What can a binder do with an arginine that lies on an exposed strand, ringed by phenylalanines, tryptophans and methionines? That is the central puzzle of this site. The arginine offers a positive charge, while most of its surroundings offer only greasy or aromatic surface. The target is a NIPSNAP domain-containing protein from a Chloroflexota bacterium, and the sequence shown may be one domain of it.

Target sequence: MAIVHRRTFFGKPGEGDKIIALLKQGEKLFIKFGMKYKARILSDYNSGRTDRIIWEWEVSSLGQLDADMEKAMKDPKAGAEFGAWFGKLTPLITHAEVDNLAVK

What is the binder? It is a nanobody, a single antibody domain of 126 residues, numbered here straight along the chain and not by an antibody scheme.

Starting binder sequence: QVQLQESGGGLVAAGGSLRLSCAASGNTSPIYAWGWYRQAPGKERELVASIGVLGELNYADSVKGRFTISRDNAKNTVYLAMASLKPEDTAVYYCAARETVSFSGSHIKESEYDYWGQGTQVTVSS

Folding the sequences together gives this model.
């Protein structure tokens, strides 16, 4: 059963394009440290939800997703690079929401 | 030796507000996720709210719209703003902290938090 891990970033006004760029960099960073999932980045299309950016990953198990991240973060290079990436992203958003959705 | 210290509990009339705080000290790594739990007499401890490193918010259905979790990373502190309090909110409130990054954004299981506070009593009178 596939699970869609959806993360919605609620961007500060005008920050949507920067968030998209950072998510694209983040996808490469995750792949570099062994975390390659089917992913997509979505933005609003005429629904009035400006600067909300959705990042979806298709995973087989949430437990494996968290285990993969924990393993990656034990590498000091990964810790430094993910930390820097988190630091660039968090000032652009007010918060995030996560939905984990089963594919039927 | 990480310690979490809750404050801000007390007695308040129904419909009132309280703001809980929890400060961490002694941690050698950043706190990646915070949670607030509560335990009423005769009930199991339950999640109230959690907040992750990227601002990932989770709320129990019973408090959504009334409670707000927030964090101040510079002060190593998590907050729980509680409004429109009901007698059913009466419980001991515990803060919890996790140093391990969790990316799934699902409910961090109670067993996955690394550190726990001593608890602060919130009593809502009818």
């Amino acid at each position: 059963m596939a699970i869609v891990h959806r993360r919605t970033f609620f961007g500060k006004p005008g920050e949507g394009d920067k968030i998209i760029a950072l998510l694209k960099q983040g996808e490469k960073l995750f792949i570099k440290f062994g975390m390659k999932y089917k992913a997509r980045i979505l933005s609003d299309y005429n629904s009035g939800r400006t600067d909300r950016i959705i990042w979806e990953w298709e995973v087989s198990s949430l437990g494996q997703l968290d285990a993969d991240m924990e393993k990656a973060m034990k590498d000091p290079k990964a810790g430094a690079e993910f930390g820097a990436w988190f630091g660039k992203l968090t000032p652009l958003i007010t918060h995030a929401e996560v939905d984990n959705l089963a594919v039927k | 030796q990480v310690q979490l210290q809750e404050s801000g509990g007390g007695l308040v009339a129904a419909g009132g507000s309280l703001r809980l705080s929890c400060a961490a000290s002694g941690n050698t790594s950043p706190i990646y996720a915070w949670g607030w739990y509560r335990q009423a007499p005769g009930k199991e401890r339950e999640l109230v709210a959690s907040i992750g490193v990227l601002g990932e918010l989770n709320y129990a259905d019973s408090v959504k719209g009334r409670f707000t979790i927030s964090r101040d990373n510079a002060k190593n502190t998590v907050y729980l703003a509680m409004a429109s309090l009901k007698p059913e909110d009466t419980a001991v409130y515990y803060c919890a902290a996790r140093e391990t990054v969790s990316f799934s954004g699902s409910h961090i299981k109670e067993s996955e938090y690394d550190y726990w506070g001593q608890g602060t009593q919130v009593t809502v009178s009818s």

Where do the two meet at the outset? In the starting model, the binder's CDR2 and CDR3 loops do the work. In CDR2, Glu56 forms a salt bridge with the target's Arg7, Leu54 rests on Phe86, and Gly55 and Leu57 pair backbone to backbone with Ala96. In CDR3, Phe103 lies against Arg7, Phe30, Trp57 and Met69, Val101 touches Met69, and Ser104 hydrogen-bonds with Asp66.

How is "better" decided? Every structure here is predicted, and every verdict on binding is computed from the interface in those structures; nothing is measured. Each design is compared with the working design, the best one so far.

Arginine in place of Ser104

Would the binder bind better or worse after arginine replaces Ser104 in CDR3? Worse, according to the prediction, so the working design keeps its serine. What does Ser104 do there? It rests on the target's Leu62, hydrogen-bonds with Asp66, and uses its backbone to hydrogen-bond with His5, Asp66 and Asn100. The arginine variant has no reliably modelled position, so its new contacts cannot be read. One plausible reason is size: a long arginine may not fit where a small serine sits close to the target, even with an acidic Asp66 nearby.

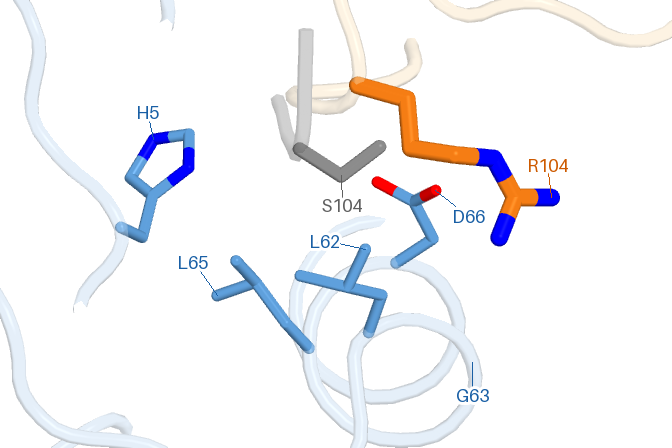
Close-up of arginine in place of Ser104, laid onto the earlier pose, with the old side chain in gray, the new one in orange and target residues including His5, Leu62 and Asp66 in blue. Each close-up shows one of several predicted models, with close polar atoms joined by dashes; the discussion ignores those that don't recur across predictions.

Aspartate in place of Leu54, with tyrosine in place of Thr100

Is the variant carrying both mutations, one in CDR2 and one in CDR3, a stronger binder? No, it is predicted to be a far weaker one, and neither mutation is kept. Leu54 rests on the target's Phe86 beforehand, whereas Thr100 has no lasting contact. The model does not settle on a trustworthy placement for the double variant. A negative charge is a poor match for the face of Phe86, which may contribute, but the two mutations arrive together and their effects cannot be separated.

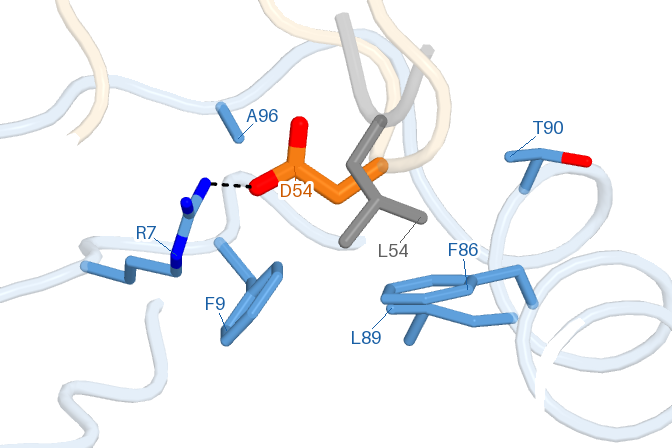
Close-up of aspartate in place of Leu54, with target residues including Arg7, Phe9, Phe86 and Leu89.

Isoleucine in place of Leu57

True or false: relative to the working design, isoleucine in place of Leu57 would favor binding to the target. False; predicted binding is about the same, and leucine stays. This CDR2 residue touches the target's His95 and pairs with Ala96 through its backbone. Isoleucine keeps the backbone pairing but loses the listed contact with His95. Since the two side chains are equally greasy and equal in size, a small difference is unsurprising.

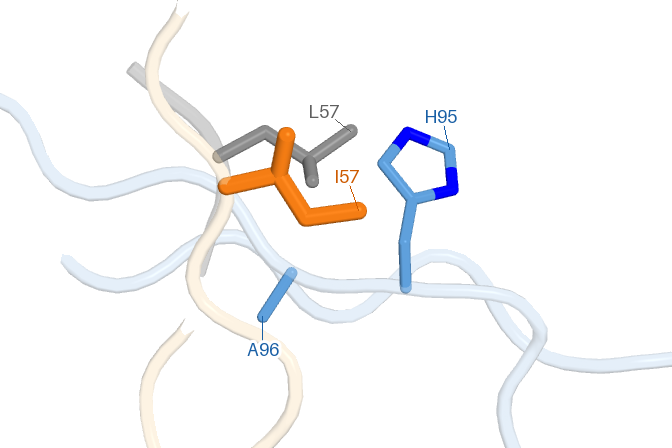
Close-up of isoleucine in place of Leu57, with the target's His95 and Ala96.

Leucine in place of Val101

Would the binder bind better or worse after leucine replaces Val101 in CDR3? Better, and by a large margin in the prediction, so this mutation joins the working design. Valine reaches only Met69 on the target. Leucine touches Met69, Met73 and Phe86. The likely reason is that a slightly larger greasy side chain covers more of this greasy patch.

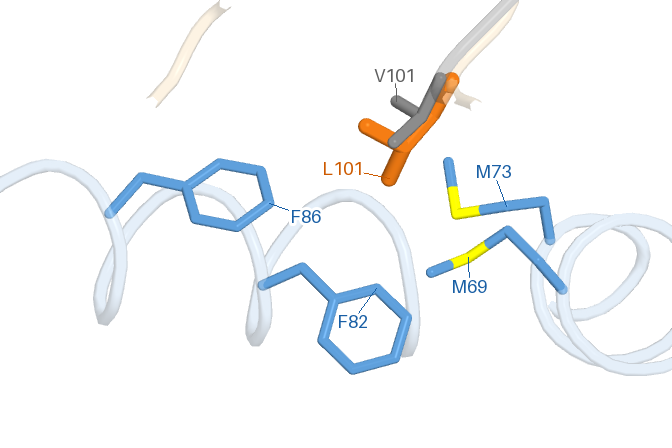
Close-up of leucine in place of Val101, with the target's Met69, Met73, Phe82 and Phe86.

Leucine in place of Val53

Is the variant with leucine in place of Val53, in CDR2, a stronger binder? No, it is modelled as far weaker, and valine stays. The change at the site itself looks harmless, because both side chains rest on the target's Phe86. The differences lie elsewhere. Leu101 loses Met73 and Phe86, and Glu56 no longer lies against Arg7, while Phe103 gains Leu65 and a backbone hydrogen bond with Asp66. The weakened packing of Leu101 may be part of the cost, though the contacts do not settle it.

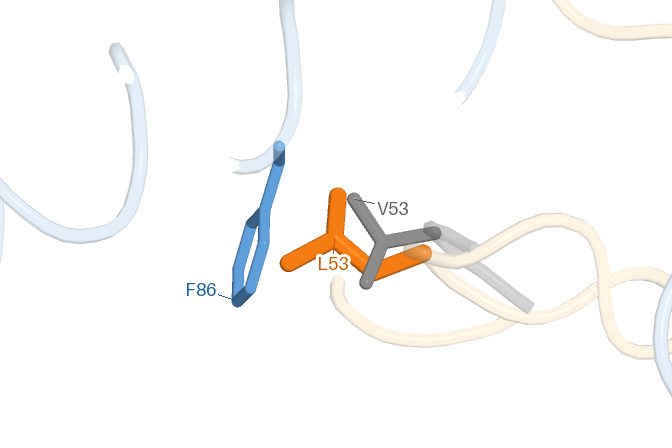
Close-up of leucine in place of Val53, with the target's Phe86.

Isoleucine in place of Leu54

True or false: relative to the working design, isoleucine in place of Leu54 would favor binding to the target. False; it would disfavor binding strongly, the prediction says, so leucine remains. Leu54 touches the target's Trp85 and Phe86 here. Isoleucine gives up Trp85 but touches Arg7, Phe9, Phe86, Leu89 and Thr90. That is a longer list of neighbors with a much poorer verdict, so the contacts do not explain this result.

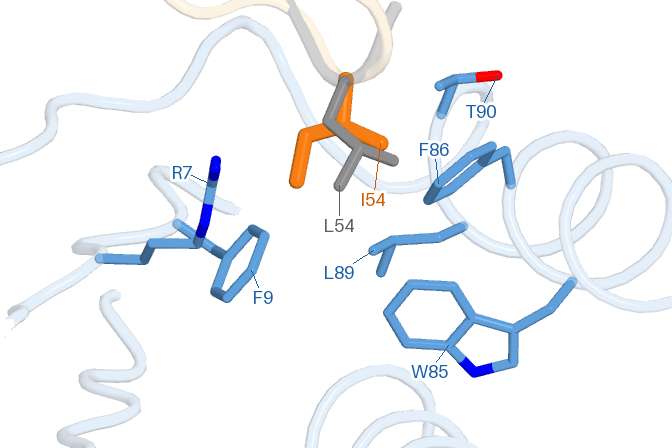
Close-up of isoleucine in place of Leu54, with target residues including Arg7, Phe9, Trp85 and Phe86.

Lysine in place of Val53

Would the binder bind better or worse after lysine replaces Val53? Much worse, by the model's estimate, and the working design is unchanged. Lysine still lies against the target's Phe86, but its neighbors in CDR2 shift. Gly55 loses its backbone pairing with Ala96, Leu57 loses His95, and Glu56 stops resting on Arg7. In return, Tyr32 meets Phe86, and Leu54 gains Arg7, including a backbone hydrogen bond. A plausible reason is that a charged side chain sits poorly against a greasy aromatic ring.

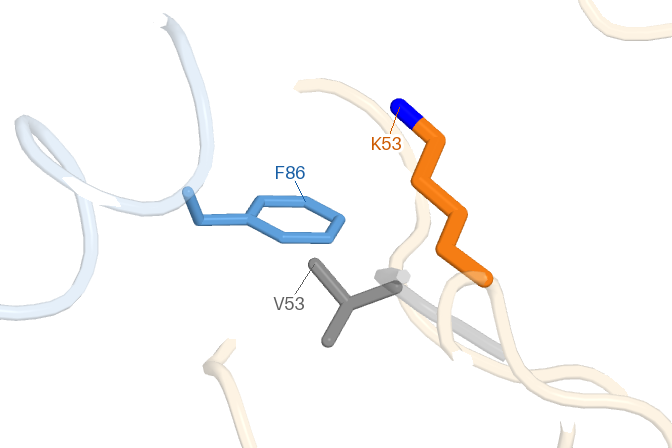
Close-up of lysine in place of Val53, with the target's Phe86.

Tryptophan in place of Phe103

Is the variant with tryptophan in place of Phe103, in CDR3, a stronger binder? Yes, it is predicted to be stronger, and tryptophan enters the working design. Phe103 already touches the target's Arg7, Phe30, Trp55, Trp57 and Met69. Tryptophan keeps all five and adds Leu65 and Trp85, along with a backbone hydrogen bond to Asp66. Leu54 also gains Leu89, though Glu56 no longer rests on Arg7. The larger aromatic surface probably fills this mostly greasy pocket more completely.

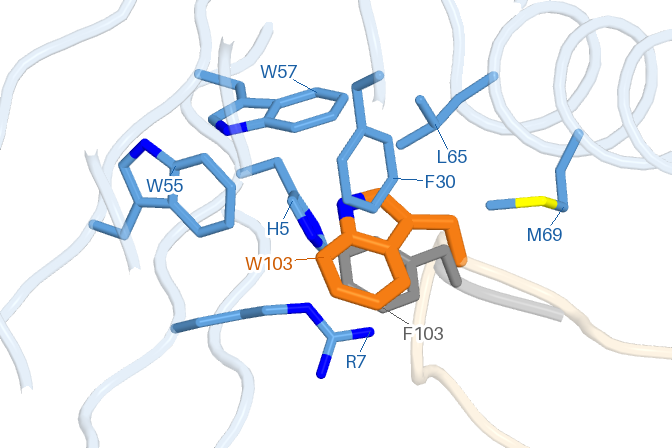
Close-up of tryptophan in place of Phe103, with target residues including Arg7, Phe30, Trp55, Trp57 and Met69.

Tryptophan in place of Ser102

True or false: relative to the working design, tryptophan in place of Ser102 would favor binding to the target. False; it would disfavor binding by a wide margin, as computed, and serine stays. Ser102, next door to Trp103, hydrogen-bonds with the target's Asp66. The new tryptophan has no lasting contact of its own. Trp103 also loses its backbone hydrogen bonds to His5 and Arg7, and Leu57 loses its pairing with Ala96. A few contacts appear elsewhere, such as Leu101 with Phe82. Tryptophan's bulk probably cannot be housed where a small polar residue sits.

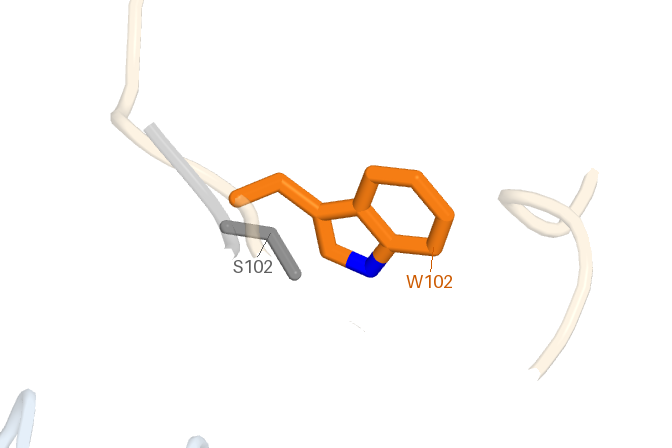
Close-up of tryptophan in place of Ser102, with the old binder laid onto the new pose and no target residue close enough to be drawn.

Glutamine in place of Gly55

Would the binder bind better or worse after glutamine replaces Gly55 in CDR2? Neither; the predicted binding is similar, and glycine is kept. Glycine has no side chain and contributes its backbone pairing with the target's Ala96. Glutamine preserves that pairing and adds contact with Ile93 and His95, while Leu101 loses Met73. There is evidently room for a side chain here, but the gain and the loss may roughly cancel.

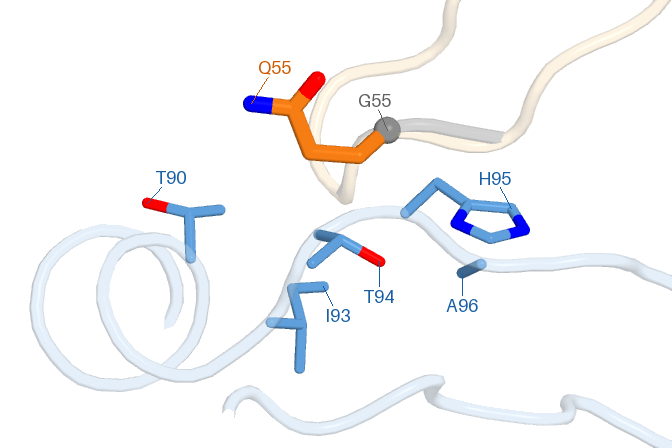
Close-up of glutamine in place of Gly55, with target residues including Ile93, His95 and Ala96.

Proline in place of Tyr32

Is the variant with proline in place of Tyr32, in CDR1, a stronger binder? No, the prediction makes it a far weaker one, and tyrosine stays. Tyr32 rests on the target's Phe86, adding a third loop to the interface. Proline makes no lasting contact with the target. The loss of a large aromatic side chain facing Phe86 is a likely contributor.

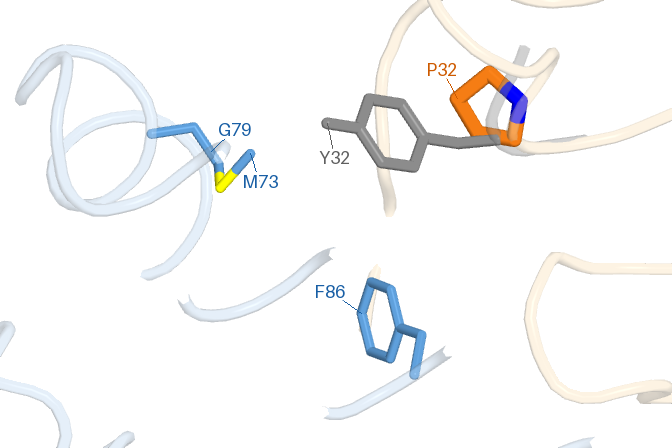
Close-up of proline in place of Tyr32, with the target's Met73, Gly79 and Phe86.

Isoleucine in place of Val53, with leucine in place of Gly55

True or false: relative to the working design, this pair of CDR2 mutations would favor binding to the target. True, according to the prediction, and both mutations are carried forward. Isoleucine at 53 touches the target's Phe86, just as valine does. Leucine at 55 keeps the backbone pairing with Ala96 and newly touches Thr90, Ile93 and His95. The added greasy surface at 55 may help, but the mutations come as a pair, so neither can claim the improvement alone.

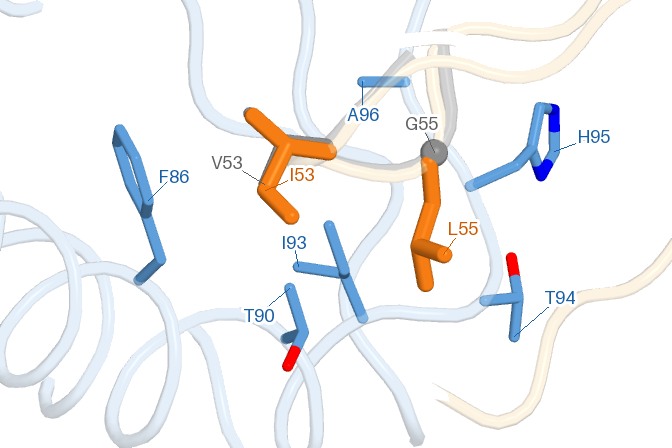
Close-up of isoleucine in place of Val53 and leucine in place of Gly55, with target residues including Phe86, Ile93, His95 and Ala96.

Phenylalanine in place of Leu54

Would the binder bind better or worse after phenylalanine replaces Leu54? Far worse, in the model's view, so leucine holds its place. Leu54 now touches the target's Phe9, Trp85, Phe86 and Leu89. Phenylalanine keeps the last three and loses Phe9. The lost contact seems small beside the size of the drop; the larger ring may simply be too bulky for this spot.

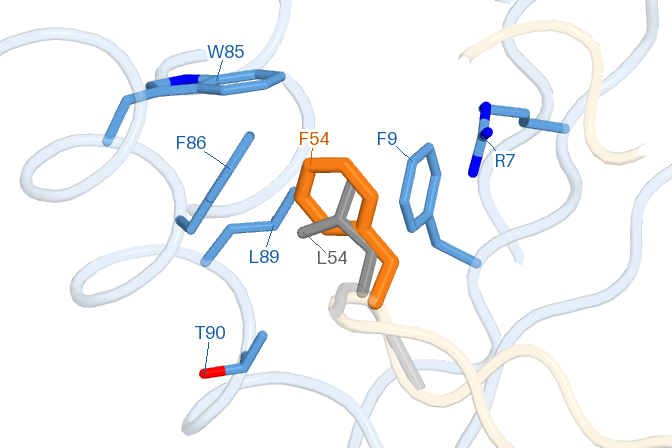
Close-up of phenylalanine in place of Leu54, with target residues including Phe9, Trp85, Phe86 and Leu89.

Threonine in place of Ser106

Is the variant with threonine in place of Ser106, in CDR3, a stronger binder? No, it is expected to bind about as well, and serine stays. Both residues rest on the target's Val98. Threonine is only slightly larger and still polar, which fits the lack of change.

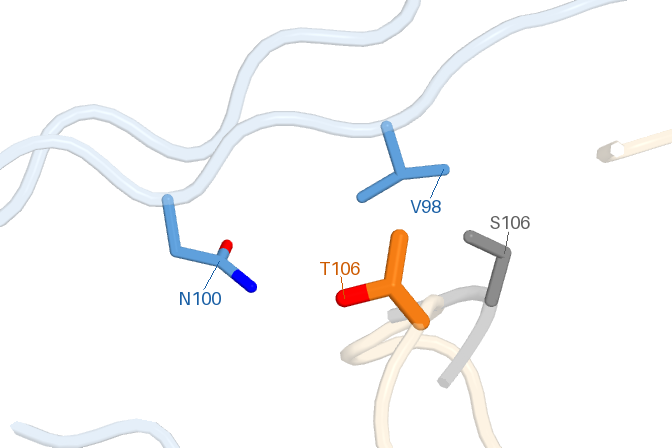
Close-up of threonine in place of Ser106, with the target's Val98 and Asn100.

Leucine in place of Gly105

True or false: relative to the working design, leucine in place of Gly105 would favor binding to the target. False; it would disfavor binding, by the computed verdict, and glycine remains. This CDR3 glycine makes only marginal contact with the target's His5, Val98 and Asn100. Leucine keeps just a faint touch on Val98. Elsewhere, Trp103 gains Phe86 and Leu54 loses Trp85. The added side chain brings bulk without useful contact, which may be the problem.

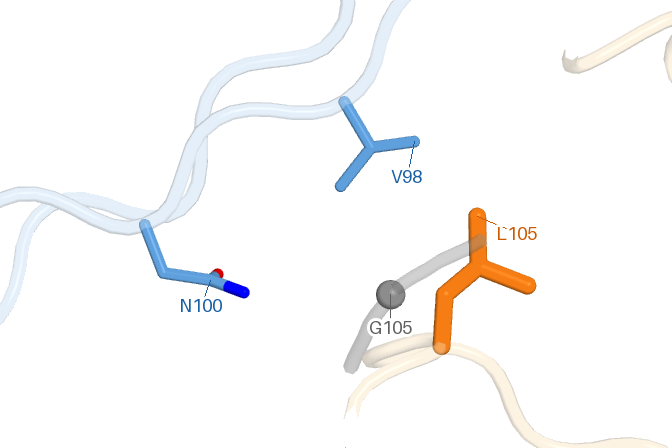
Close-up of leucine in place of Gly105, with the target's Val98 and Asn100.

Threonine in place of Leu54

Would the binder bind better or worse after threonine replaces Leu54? Neither; predicted binding is about the same, and leucine stays. Threonine loses contact with the target's Phe9 and Trp85 but keeps Phe86 and Leu89, and it forms a hydrogen bond with Arg7. Trp103 also gains Phe86. The new polar contact may offset the lost greasy ones.

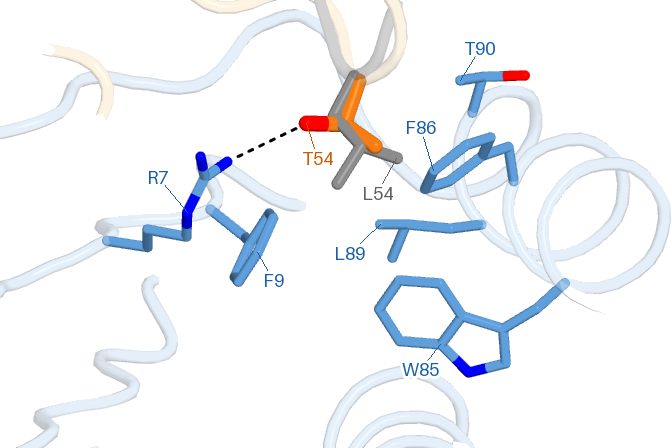
Close-up of threonine in place of Leu54, with target residues including Arg7, Phe9, Trp85 and Phe86.

Isoleucine in place of Leu54, on the current working design

Is the isoleucine variant a stronger binder now that positions 53, 55 and 103 have changed? No, it is predicted to bind about as well as the working design, which keeps leucine. Isoleucine exchanges the target's Trp85 for Thr90 and retains Phe9, Phe86 and Leu89. The same mutation is strongly unfavorable in the earlier design, so its predicted effect depends on the surrounding residues. The contacts do not show which of them matters.

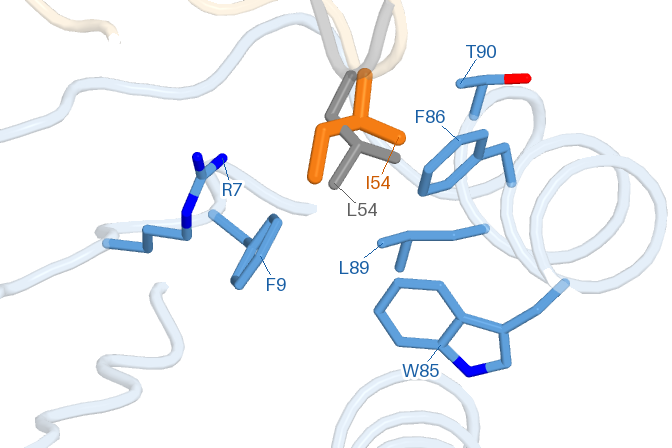
Close-up of isoleucine in place of Leu54, with target residues including Phe9, Trp85, Phe86 and Thr90.

What does this target want from a binder?

Which design leads at the end? It is the one carrying Ile53, Leu55, Leu101 and Trp103, predicted to bind far better than the starting binder.

Final binder sequence: QVQLQESGGGLVAAGGSLRLSCAASGNTSPIYAWGWYRQAPGKERELVASIGILLELNYADSVKGRFTISRDNAKNTVYLAMASLKPEDTAVYYCAARETLSWSGSHIKESEYDYWGQGTQVTVSS

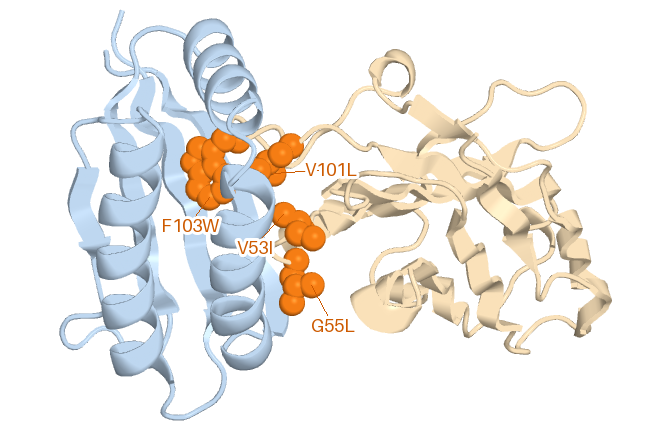
The whole final complex, with the target in pale blue, the binder in pale orange and the side chains that differ from the start as orange spheres.

Which positions carry the interface? In CDR3, the predictions favor a large aromatic at 103, where tryptophan improves on phenylalanine among Arg7, Phe30, the tryptophans and Met69. They favor leucine over valine at 101, against Met69, Met73 and Phe86. Between and beside these greasy anchors, they favor small residues: serine at 102 and 104, both hydrogen-bonded with Asp66, and glycine at 105. Serine and threonine are about equal at 106.

What about CDR2? Position 55 tolerates a side chain, and leucine there is part of a favorable pair with isoleucine at 53, though the share of each is unknown. At 53, leucine and lysine are both strongly disfavored in an earlier design. At 54, leucine, isoleucine and threonine come out alike in the latest design, while phenylalanine does not; isoleucine's earlier failure is a warning to retest when neighbors change. At 57, leucine and isoleucine are about equal. Glu56 keeps its salt bridge with Arg7 in the final model and is never varied, so its importance is untested.

What should be avoided? The predictions argue against bulk at 102, 104 and 105, lysine at 53, and proline in place of the aromatic Tyr32. Aspartate at 54 also looks unpromising, but it is tried only together with tyrosine at 100, so that lesson remains tentative. In short, the predictions favor filling the greasy patch at 101 and 103 while keeping the small residues around them.